The site on this DUF192 domain-containing protein from Rhizobiaceae posed a mixed chemical problem. Nonpolar side chains on strands, loops and a short helix lay close to charged groups, so a binder had to cover greasy surface without leaving polar atoms buried and unpaired.

Target sequence: MIAHGSKEVTTMFLLKAITLVSLLNANCDVAAIEIAKRPLIVMVANASDERSRGLMRRRVLSPFDGMIFAYDSPHHVRLWMQDTPLPLDMLFFDGNGRLVSLHRNAVPLDQAPIDGGSNVQYVVELQAGGHPDILAEPNILELNACNGILVDEQLRNKTRRPIP

Starting binder, a 74-residue minibinder: MSEDEKLEKEMIEYYSKYGIEIEKKDGAYVISFKLGDESGSITIRSKNPPVALYFTYLIGKKLVEEIEEEKKKQ

Modelled complex:
């Protein structure tokens, strides 16, 4: 009964892909996305404070694959790994979901800026090495669903282990 | 029973086989699980029930994958 793959899951729940601009909705806290037709579930950073925080001090992504950063408009994006203990792969996309640039194996805690390039509107950060099929051909970014209701504190892993 | 209620019931029964317990409470799905020596819970709330069900399904699917990966280590 339970299907595999993003197409089968979308059909099973009678859902359709929606536009990427839906990520900018303040009630979008988690998103079901695809990259290269591979399904991912990600946390959403679409407010200035959320984007600045990113995955800082987070040691466990489970059950999420990563985080998507959504900006109001395309611009030149630079990121860093300040206070970010997880090694990450960073994928930088334009407003149409086409890859602008890719940065593999961002070094934990490194404060050197990572240049994502111009015309970037969305950034997806994934556990480094966790999604080799996506990283091989990381186009196109698509949004399948966005949850408009807040996820409570327990999705932030505060109830598991304290961060050292 | 609606299609969404059918999917909900099938989903809950399926994930229970993996020790993933899903409870519908006050307009939310509470997902409880064990992963190795750790346990946790996740609460999904939505004013749009089909979307909440969809995200609950996706989280469960990811947890099953992680549980099965943990089994392969031993």
């Amino acid at each position: 009964m339970i299907a595999h793959g993003s197409k089968e899951v979308t059909t099973m729940f009678l859902l359709k892909a929606i536009t990427l601009v839906s990520l900018l909705n303040a009630n979008c806290d988690v998103a079901a996305i695809e990259i290269a037709k591979r399904p991912l579930i990600v946390m959403v950073a679409n407010a200035s404070d959320e984007r600045s925080r990113g995955l800082m001090r987070r040691r466990v992504l489970s059950p999420f694959d990563g985080m998507i950063f959504a900006y109001d408009s395309p611009h030149h994006v630079r990121l860093w790994m300040q206070d970010t203990p997880l090694p990450l792969d960073m994928l930088f996309f334009d407003g149409n979901g086409r890859l602008v640039s890719l940065h593999r194996n961002a070094v934990p805690l490194d404060q050197a800026p990572i240049d994502g390039g111009s015309n970037v509107q969305y950034v997806v950060e994934l556990q480094a090495g966790g999604h080799p099929d996506i990283l091989a051909e990381p186009n196109i970014l698509e949004l399948n669903a966005c949850n408009g209701i807040l996820v409570d504190e327990q999705l932030r892993n505060k109830t598991r282990r304290p961060i050292p | 029973m609606s299609e969404d209620e059918k999917l909900e019931k099938e989903m809950i029964e399926y994930y229970s086989k993996y020790g993933i317990e899903i409870e519908k409470k006050d307009g939310a799905y509470v997902i409880s699980f064990k992963l190795g020596d750790e346990s946790g819970s996740i609460t999904i709330r939505s004013k749009n029930p089909p979307v909440a069900l969809y995200f609950t399904y996706l989280i469960g699917k990811k947890l099953v994958e992680e549980i099965e990966e943990e089994k392969k280590k031993q």

At the start, binder helix 2 lay across target F13, A32, I41 and P63, with further contacts from strand 3 and helix 1. A script chose the substitutions, and each trial was built on and compared with the best design so far, called the template. All structures and effects on binding were computed, and none was tested experimentally.

## Trial 1: strand 3

S39E and I42V were predicted to make the binder bind the target better. Binder S39 had no stable contact, whereas E39 lay against target K158 and formed a backbone hydrogen bond with target R156. The smaller V42 still touched target P63. Better pairing of the two backbones may explain the gain, though neither substitution was isolated. Both entered the template.

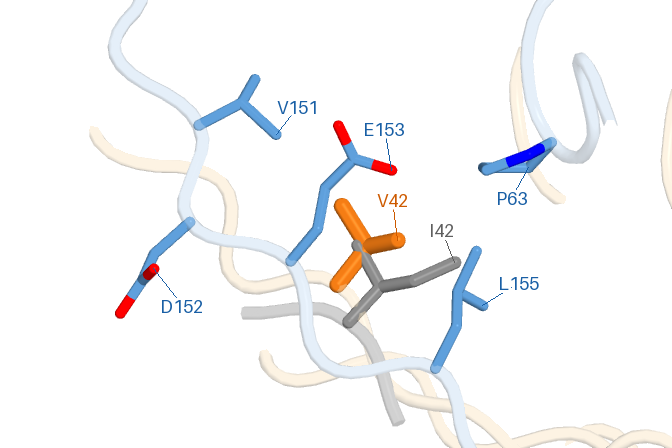
Binder I42V near target P63, V151 and L155, with the old side chain gray, the new one orange and target residues blue. Throughout, dashed lines are the polar contacts of just the one model drawn; only those that persist from model to model count as bonds in the text.

## Trial 2: helix 2

Y57K with I59F was a probable impairment to predicted binding. Binder Y57 had hydrogen-bonded to target T10 and rested on F13, and lysine did neither. Binder F59 kept the isoleucine's contacts with target I41, P63 and F64 and reached V30, but the pose shifted, perhaps to accommodate the ring. The pair was dropped.

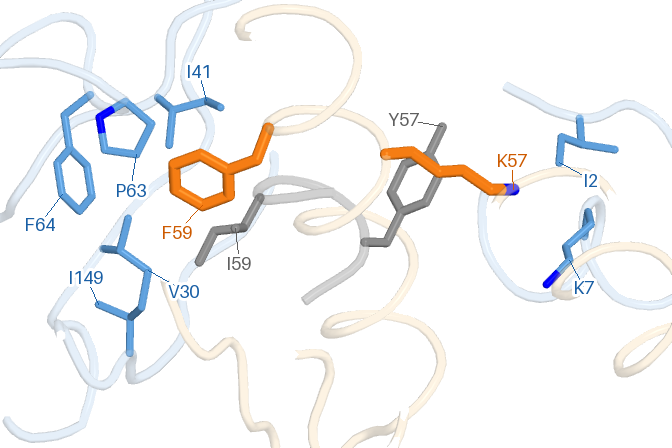
Binder I59F and Y57K with target I2, V30, I41, P63 and F64.

## Trial 3: helix 2

With L53N and Y57A, predicted binding was essentially unchanged relative to the template, which stood. Binder N53 touched target F13 as leucine had, while A57 gave up the tyrosine's contacts with target T10 and F13. Those contacts seemed dispensable, although a new backbone hydrogen bond from binder T43 to target V151 may have compensated.

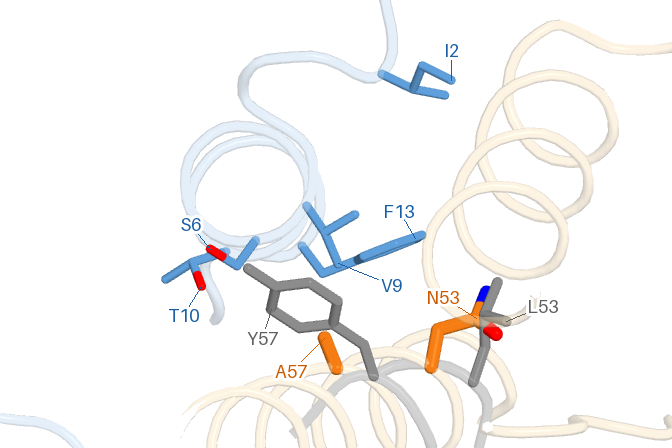
Binder Y57A and L53N with target V9, T10 and F13.

## Trial 4: strand 3

E39W and S41H were predicted to make the binder bind no differently, and were not kept. Binder W39 traded target K158 for R160, R161 and P162, and binder H41 reached target P164. Both retained their backbone hydrogen bonds, to target R156 and Q154 respectively, which suggested that the main chain mattered more here than added side-chain contact.

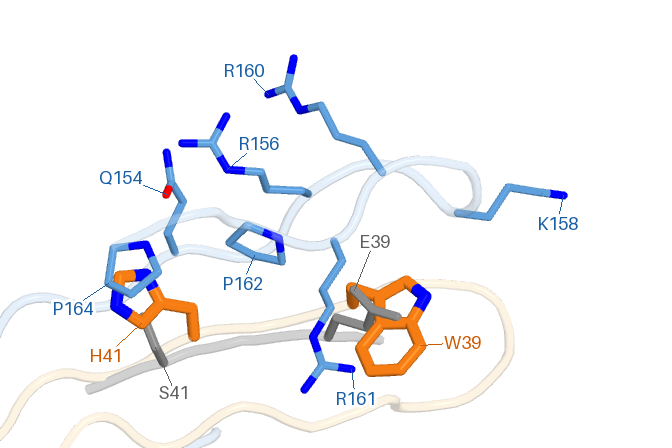
Binder E39W and S41H with target Q154, R156, K158 and P162.

## Trial 5: helix 2

I59T was a probable impairment in the model and was discarded. Binder I59 had spanned target I41, P63 and F64, but threonine reached only P63. Although branched like isoleucine, threonine is shorter and carries a hydroxyl, so it probably covered this nonpolar patch poorly.

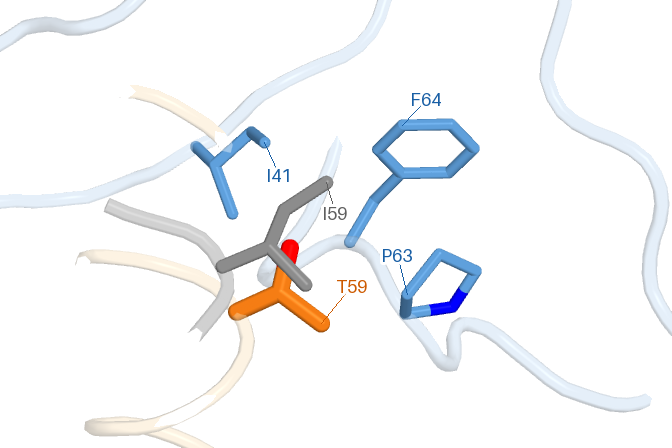
Binder I59T with target I41, P63 and F64.

## Trial 6: helix 2

With F55H and L58R, predicted binding was greatly weakened relative to the template, which was retained. Binder F55 had sat among target V30, A31, A32, I41, C146 and I149, and binder L58 had grazed target A32 and I41. The variant had no reliable pose. Polar and charged groups plausibly suited this greasy surface badly, but their effects could not be separated.

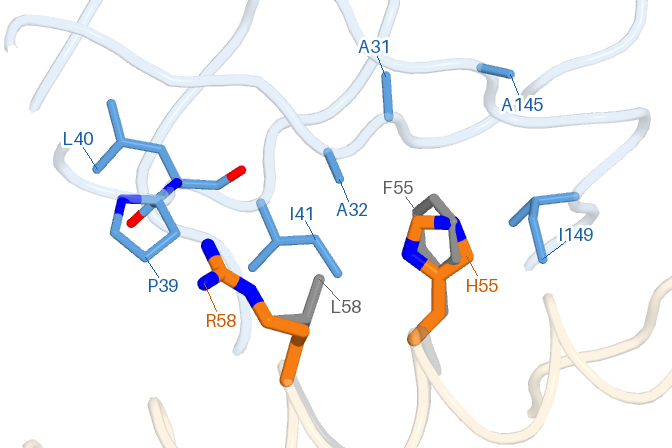
Binder F55H and L58R, laid onto the earlier design's pose, with target A32, I41 and I149.

## Trial 7: a loop and helix 2

D37L and Y54M left the binder predicted to bind about as before, and neither was adopted. Binder L37 kept the backbone hydrogen bond to target K158, which needs no particular side chain. Binder M54 stayed on target F13 and added L15, so a flexible nonpolar chain apparently could stand in for the ring.

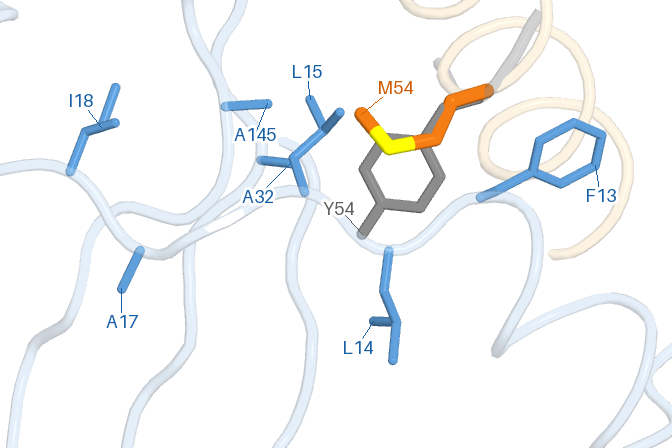
Binder Y54M with target F13, L15 and A32.

## Trial 8: helix 2

I59F with K62R was a probable severe impairment to modelled binding and was rejected. In the template, binder I59 lay on target I41, P63 and F64, beside a salt bridge from binder K62 to target D65. No dependable pose remained. Arginine preserves the positive charge, so added bulk at one or both positions was the likelier cause.

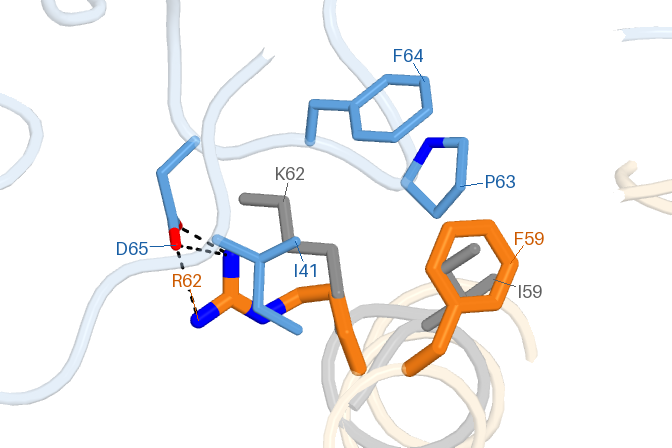
Binder I59F and K62R with target I41, P63, F64 and D65.

## Trial 9: helix 2

With L58W, predicted binding was much weaker than the template's, and leucine stayed. Binder L58 had only brushed target A32 and I41, yet tryptophan left the complex without a credible pose. Light contact did not necessarily mean spare room, and the rigid indole may have held the helix off the target.

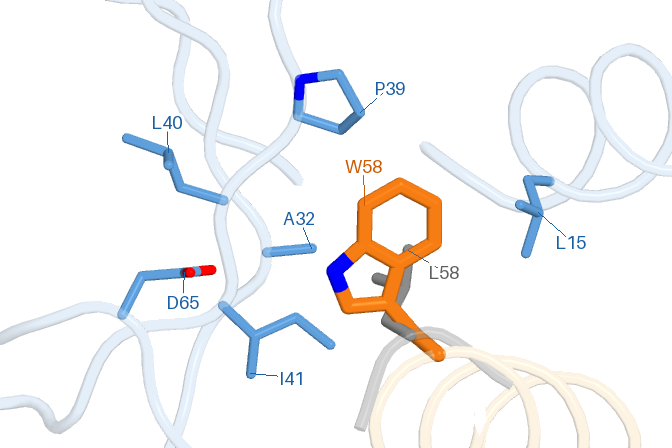
Binder L58W with target A32, P39, L40 and I41.

## Trial 10: helix 2

F55I was predicted to make the binder bind better. Of the phenylalanine's broad contacts, binder I55 kept only target I41. Meanwhile binder T43 gained a backbone hydrogen bond to target V151, and binder V42 met target L150. The smaller, still nonpolar side chain may have let strand 3 settle more favorably. F55I joined the template.

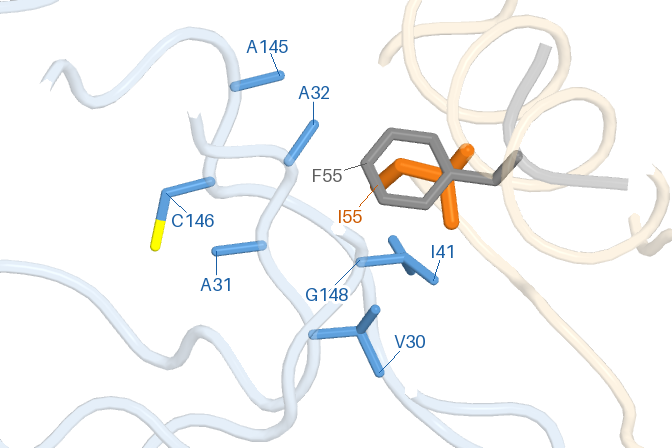
Binder F55I with target V30, A32, I41 and C146.

## Trial 11: helix 1 and strand 2

E10Q with F33L was a probable major impairment to predicted binding and was set aside. Binder E10 had no persistent target contact in this template, while binder F33 touched target L155. The variant could not be placed confidently. Losing the ring might have disturbed the interface or the binder's own core, but a role for E10Q was not excluded.

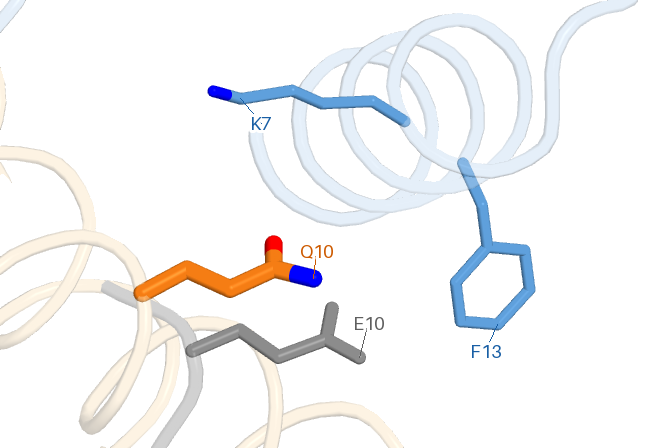
Binder E10Q with target K7 and F13.

## Trial 12: helix 2

With I55F and Y57E, predicted binding was about level with the template, which was kept. Binder F55 again spread beyond target I41 onto V30, A31 and A32, while binder E57 lost the tyrosine's contacts with target S6, V9 and T10. The contacts did not explain why undoing F55I cost nothing here, so isoleucine's advantage may depend on context.

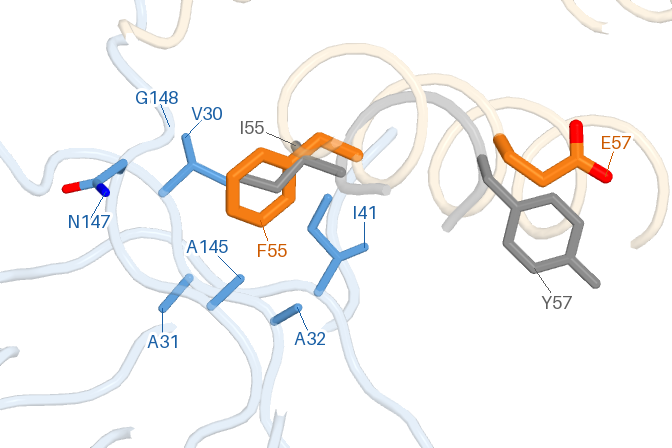
Binder I55F and Y57E with target V30, A32, I41 and A145.

## Trial 13: strand 3 and helix 2

S41A and I59F were predicted to make the binder bind worse and were not carried forward. Binder A41 kept its backbone hydrogen bond to target Q154. Binder F59 added target I41 and V151 to P63 and F64, but binder L58 came away from target A32, and binder K62 packed less against target D65. Every pair containing I59F had scored a predicted loss, suggesting crowding, though the ring was never tried alone.

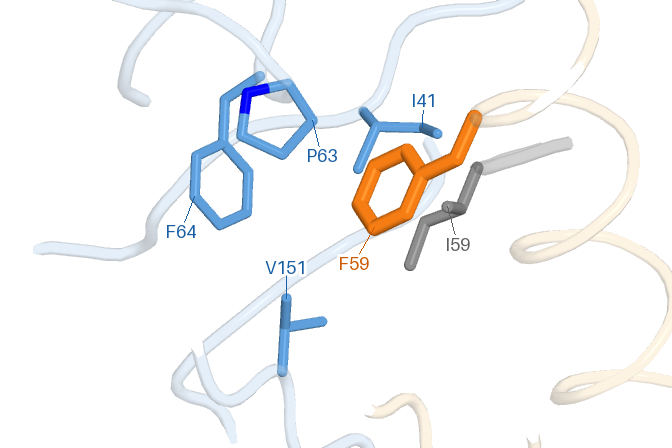
Binder I59F with target I41, P63, F64 and V151.

## Trial 14: helix 2

L58E with K62E was a probable impairment in the model, so the template stood. Binder E58 put a carboxylate against nonpolar target P39 and I41, where leucine had met A32 and I41. Binder E62 replaced the salt bridge to target D65 with a like charge, and binder T43 lost its backbone bond to target V151. Either acid could have been responsible.

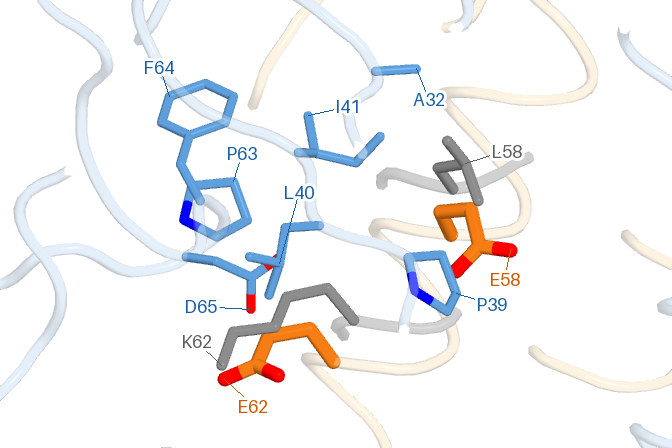
Binder L58E and K62E with target P39, I41 and D65.

## Trial 15: strands 2 and 3

With F33M and E38T, predicted binding was sharply weakened relative to the template, and both were dropped. Binder F33 had touched target L155 and binder E38 target N157, and the variant had no trustworthy pose. As in trial 11, the loss accompanied removal of the ring at binder position 33, again with a second substitution clouding the cause.

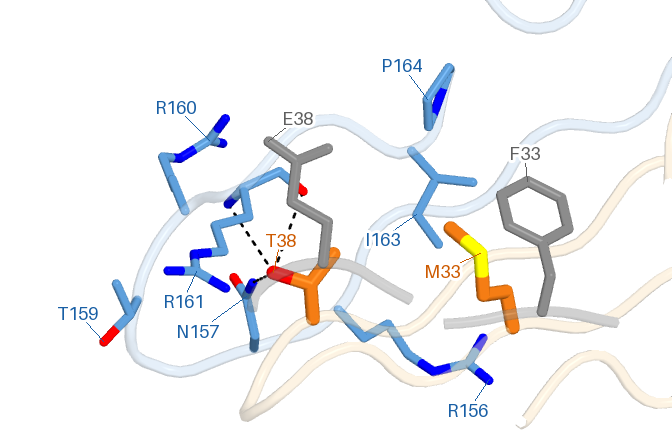
Binder E38T and F33M with target R156, N157 and R160.

## Trial 16: strand 2

L35H was predicted to make the binder bind no differently and was not retained. Binder L35 had only skimmed target S62, and histidine made no lasting contact. The position seemed too peripheral for its polarity to matter much.

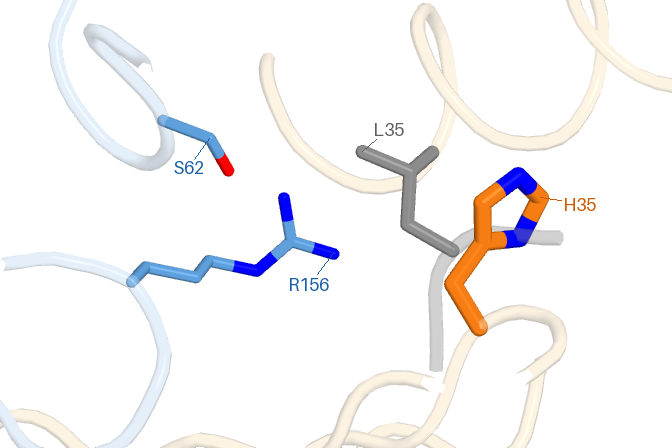
Binder L35H with target S62 and R156.

## Trial 17: strand 2 and helix 2

F33Y with P50A was a probable large improvement in predicted binding, and both entered the template. Binder Y33 rested on target P63, where phenylalanine had touched L155, and aromatic rings often pack well against proline. Binder position 50 had no steady target contact before or after, but alanine may have relaxed the start of helix 2. Binder V42, I44 and I55 also gained target E153, L150 and V30, respectively. Neither substitution could be credited alone.

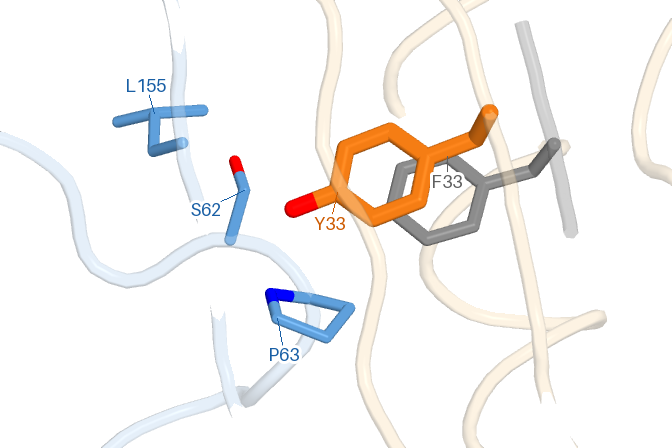
Binder F33Y with target S62, P63 and L155.

## Trial 18: the loop before strand 3

With D37N, predicted binding was roughly unchanged relative to the template, and aspartate stayed. Binder N37 still touched target T159 but lost the backbone hydrogen bond to target K158. Neither that bond nor the negative charge appeared essential at this end of the interface.

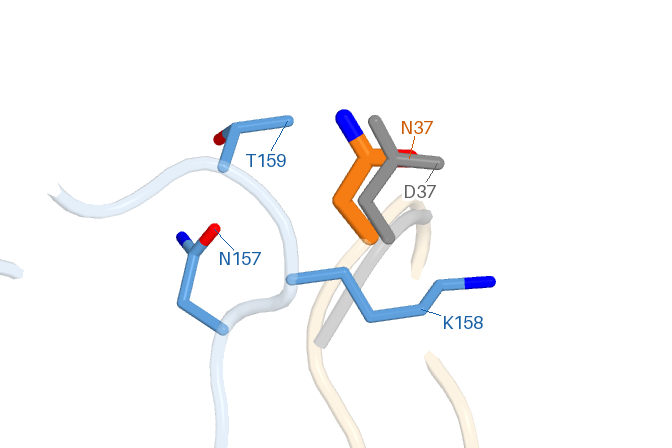
Binder D37N with target N157, K158 and T159.

## Trial 19: strand 3

T43Y was predicted to make the binder bind worse and was rejected. Binder T43 had packed against target V151 and D152 and hydrogen-bonded to their backbone, whereas Y43 paired with target L150. Backbone bonds from binder D37 to target K158 and binder S41 to target Q154 also disappeared. The large ring probably pulled the strands out of alignment.

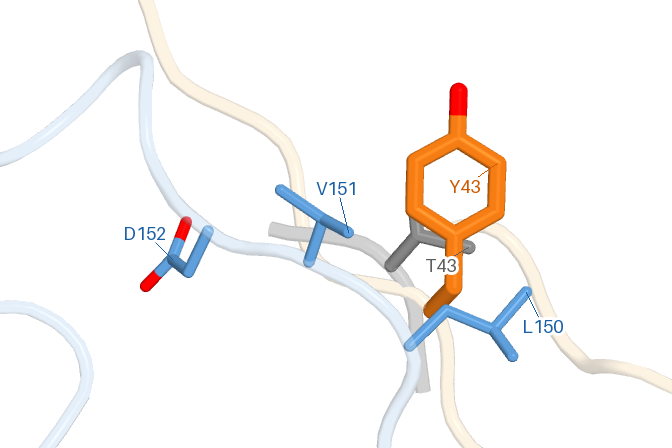
Binder T43Y with target L150, V151 and D152.

## What the predictions favored

The best design came from trial 17 and carried F33Y, S39E, I42V, P50A and F55I. It had a confidently modelled interface and was predicted to bind far better than the start.

Final binder: MSEDEKLEKEMIEYYSKYGIEIEKKDGAYVISYKLGDEEGSVTIRSKNPAVALYITYLIGKKLVEEIEEEKKKQ

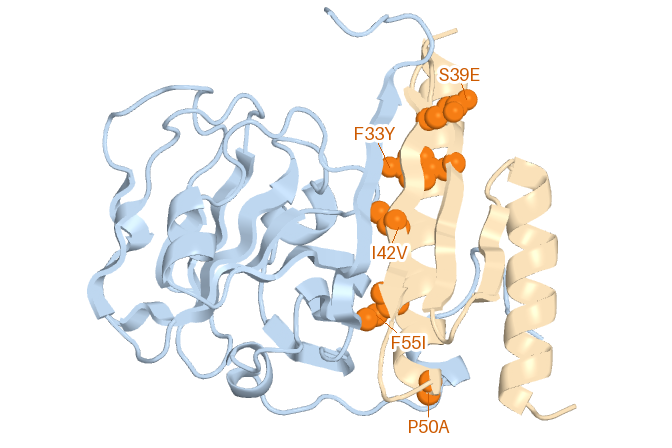
The final complex, with the target pale blue, the binder pale orange and side chains that differ from the start as orange spheres.

The predictions favored a binder strand paired by its backbone with target I149 to K158, through binder D37, E39, S41, T43 and R45. Side chains at binder positions 37, 39 and 41 could vary, but position 43 did better with compact threonine than with tyrosine.

On binder helix 2, they favored medium-sized aliphatic residues: I55 on target V30 and I41, L58 on target A32 and I41, and I59 on target P63 and F64. Beside these they favored binder K62 opposite target D65, and an aromatic residue at binder position 33, best as tyrosine on target P63 in combination with A50. Binder positions 35, 53, 54 and 57 tolerated at least some replacements.

The models argued against tryptophan at binder position 58 and threonine at 59. With less certainty, since these came in pairs, they disfavored histidine at 55, charge at 58, phenylalanine at 59, arginine or glutamate at 62, and loss of the ring at 33. Added contacts were a poor guide to predicted binding, which seemed to depend more on side chains that fitted the nonpolar patch and left the strands paired.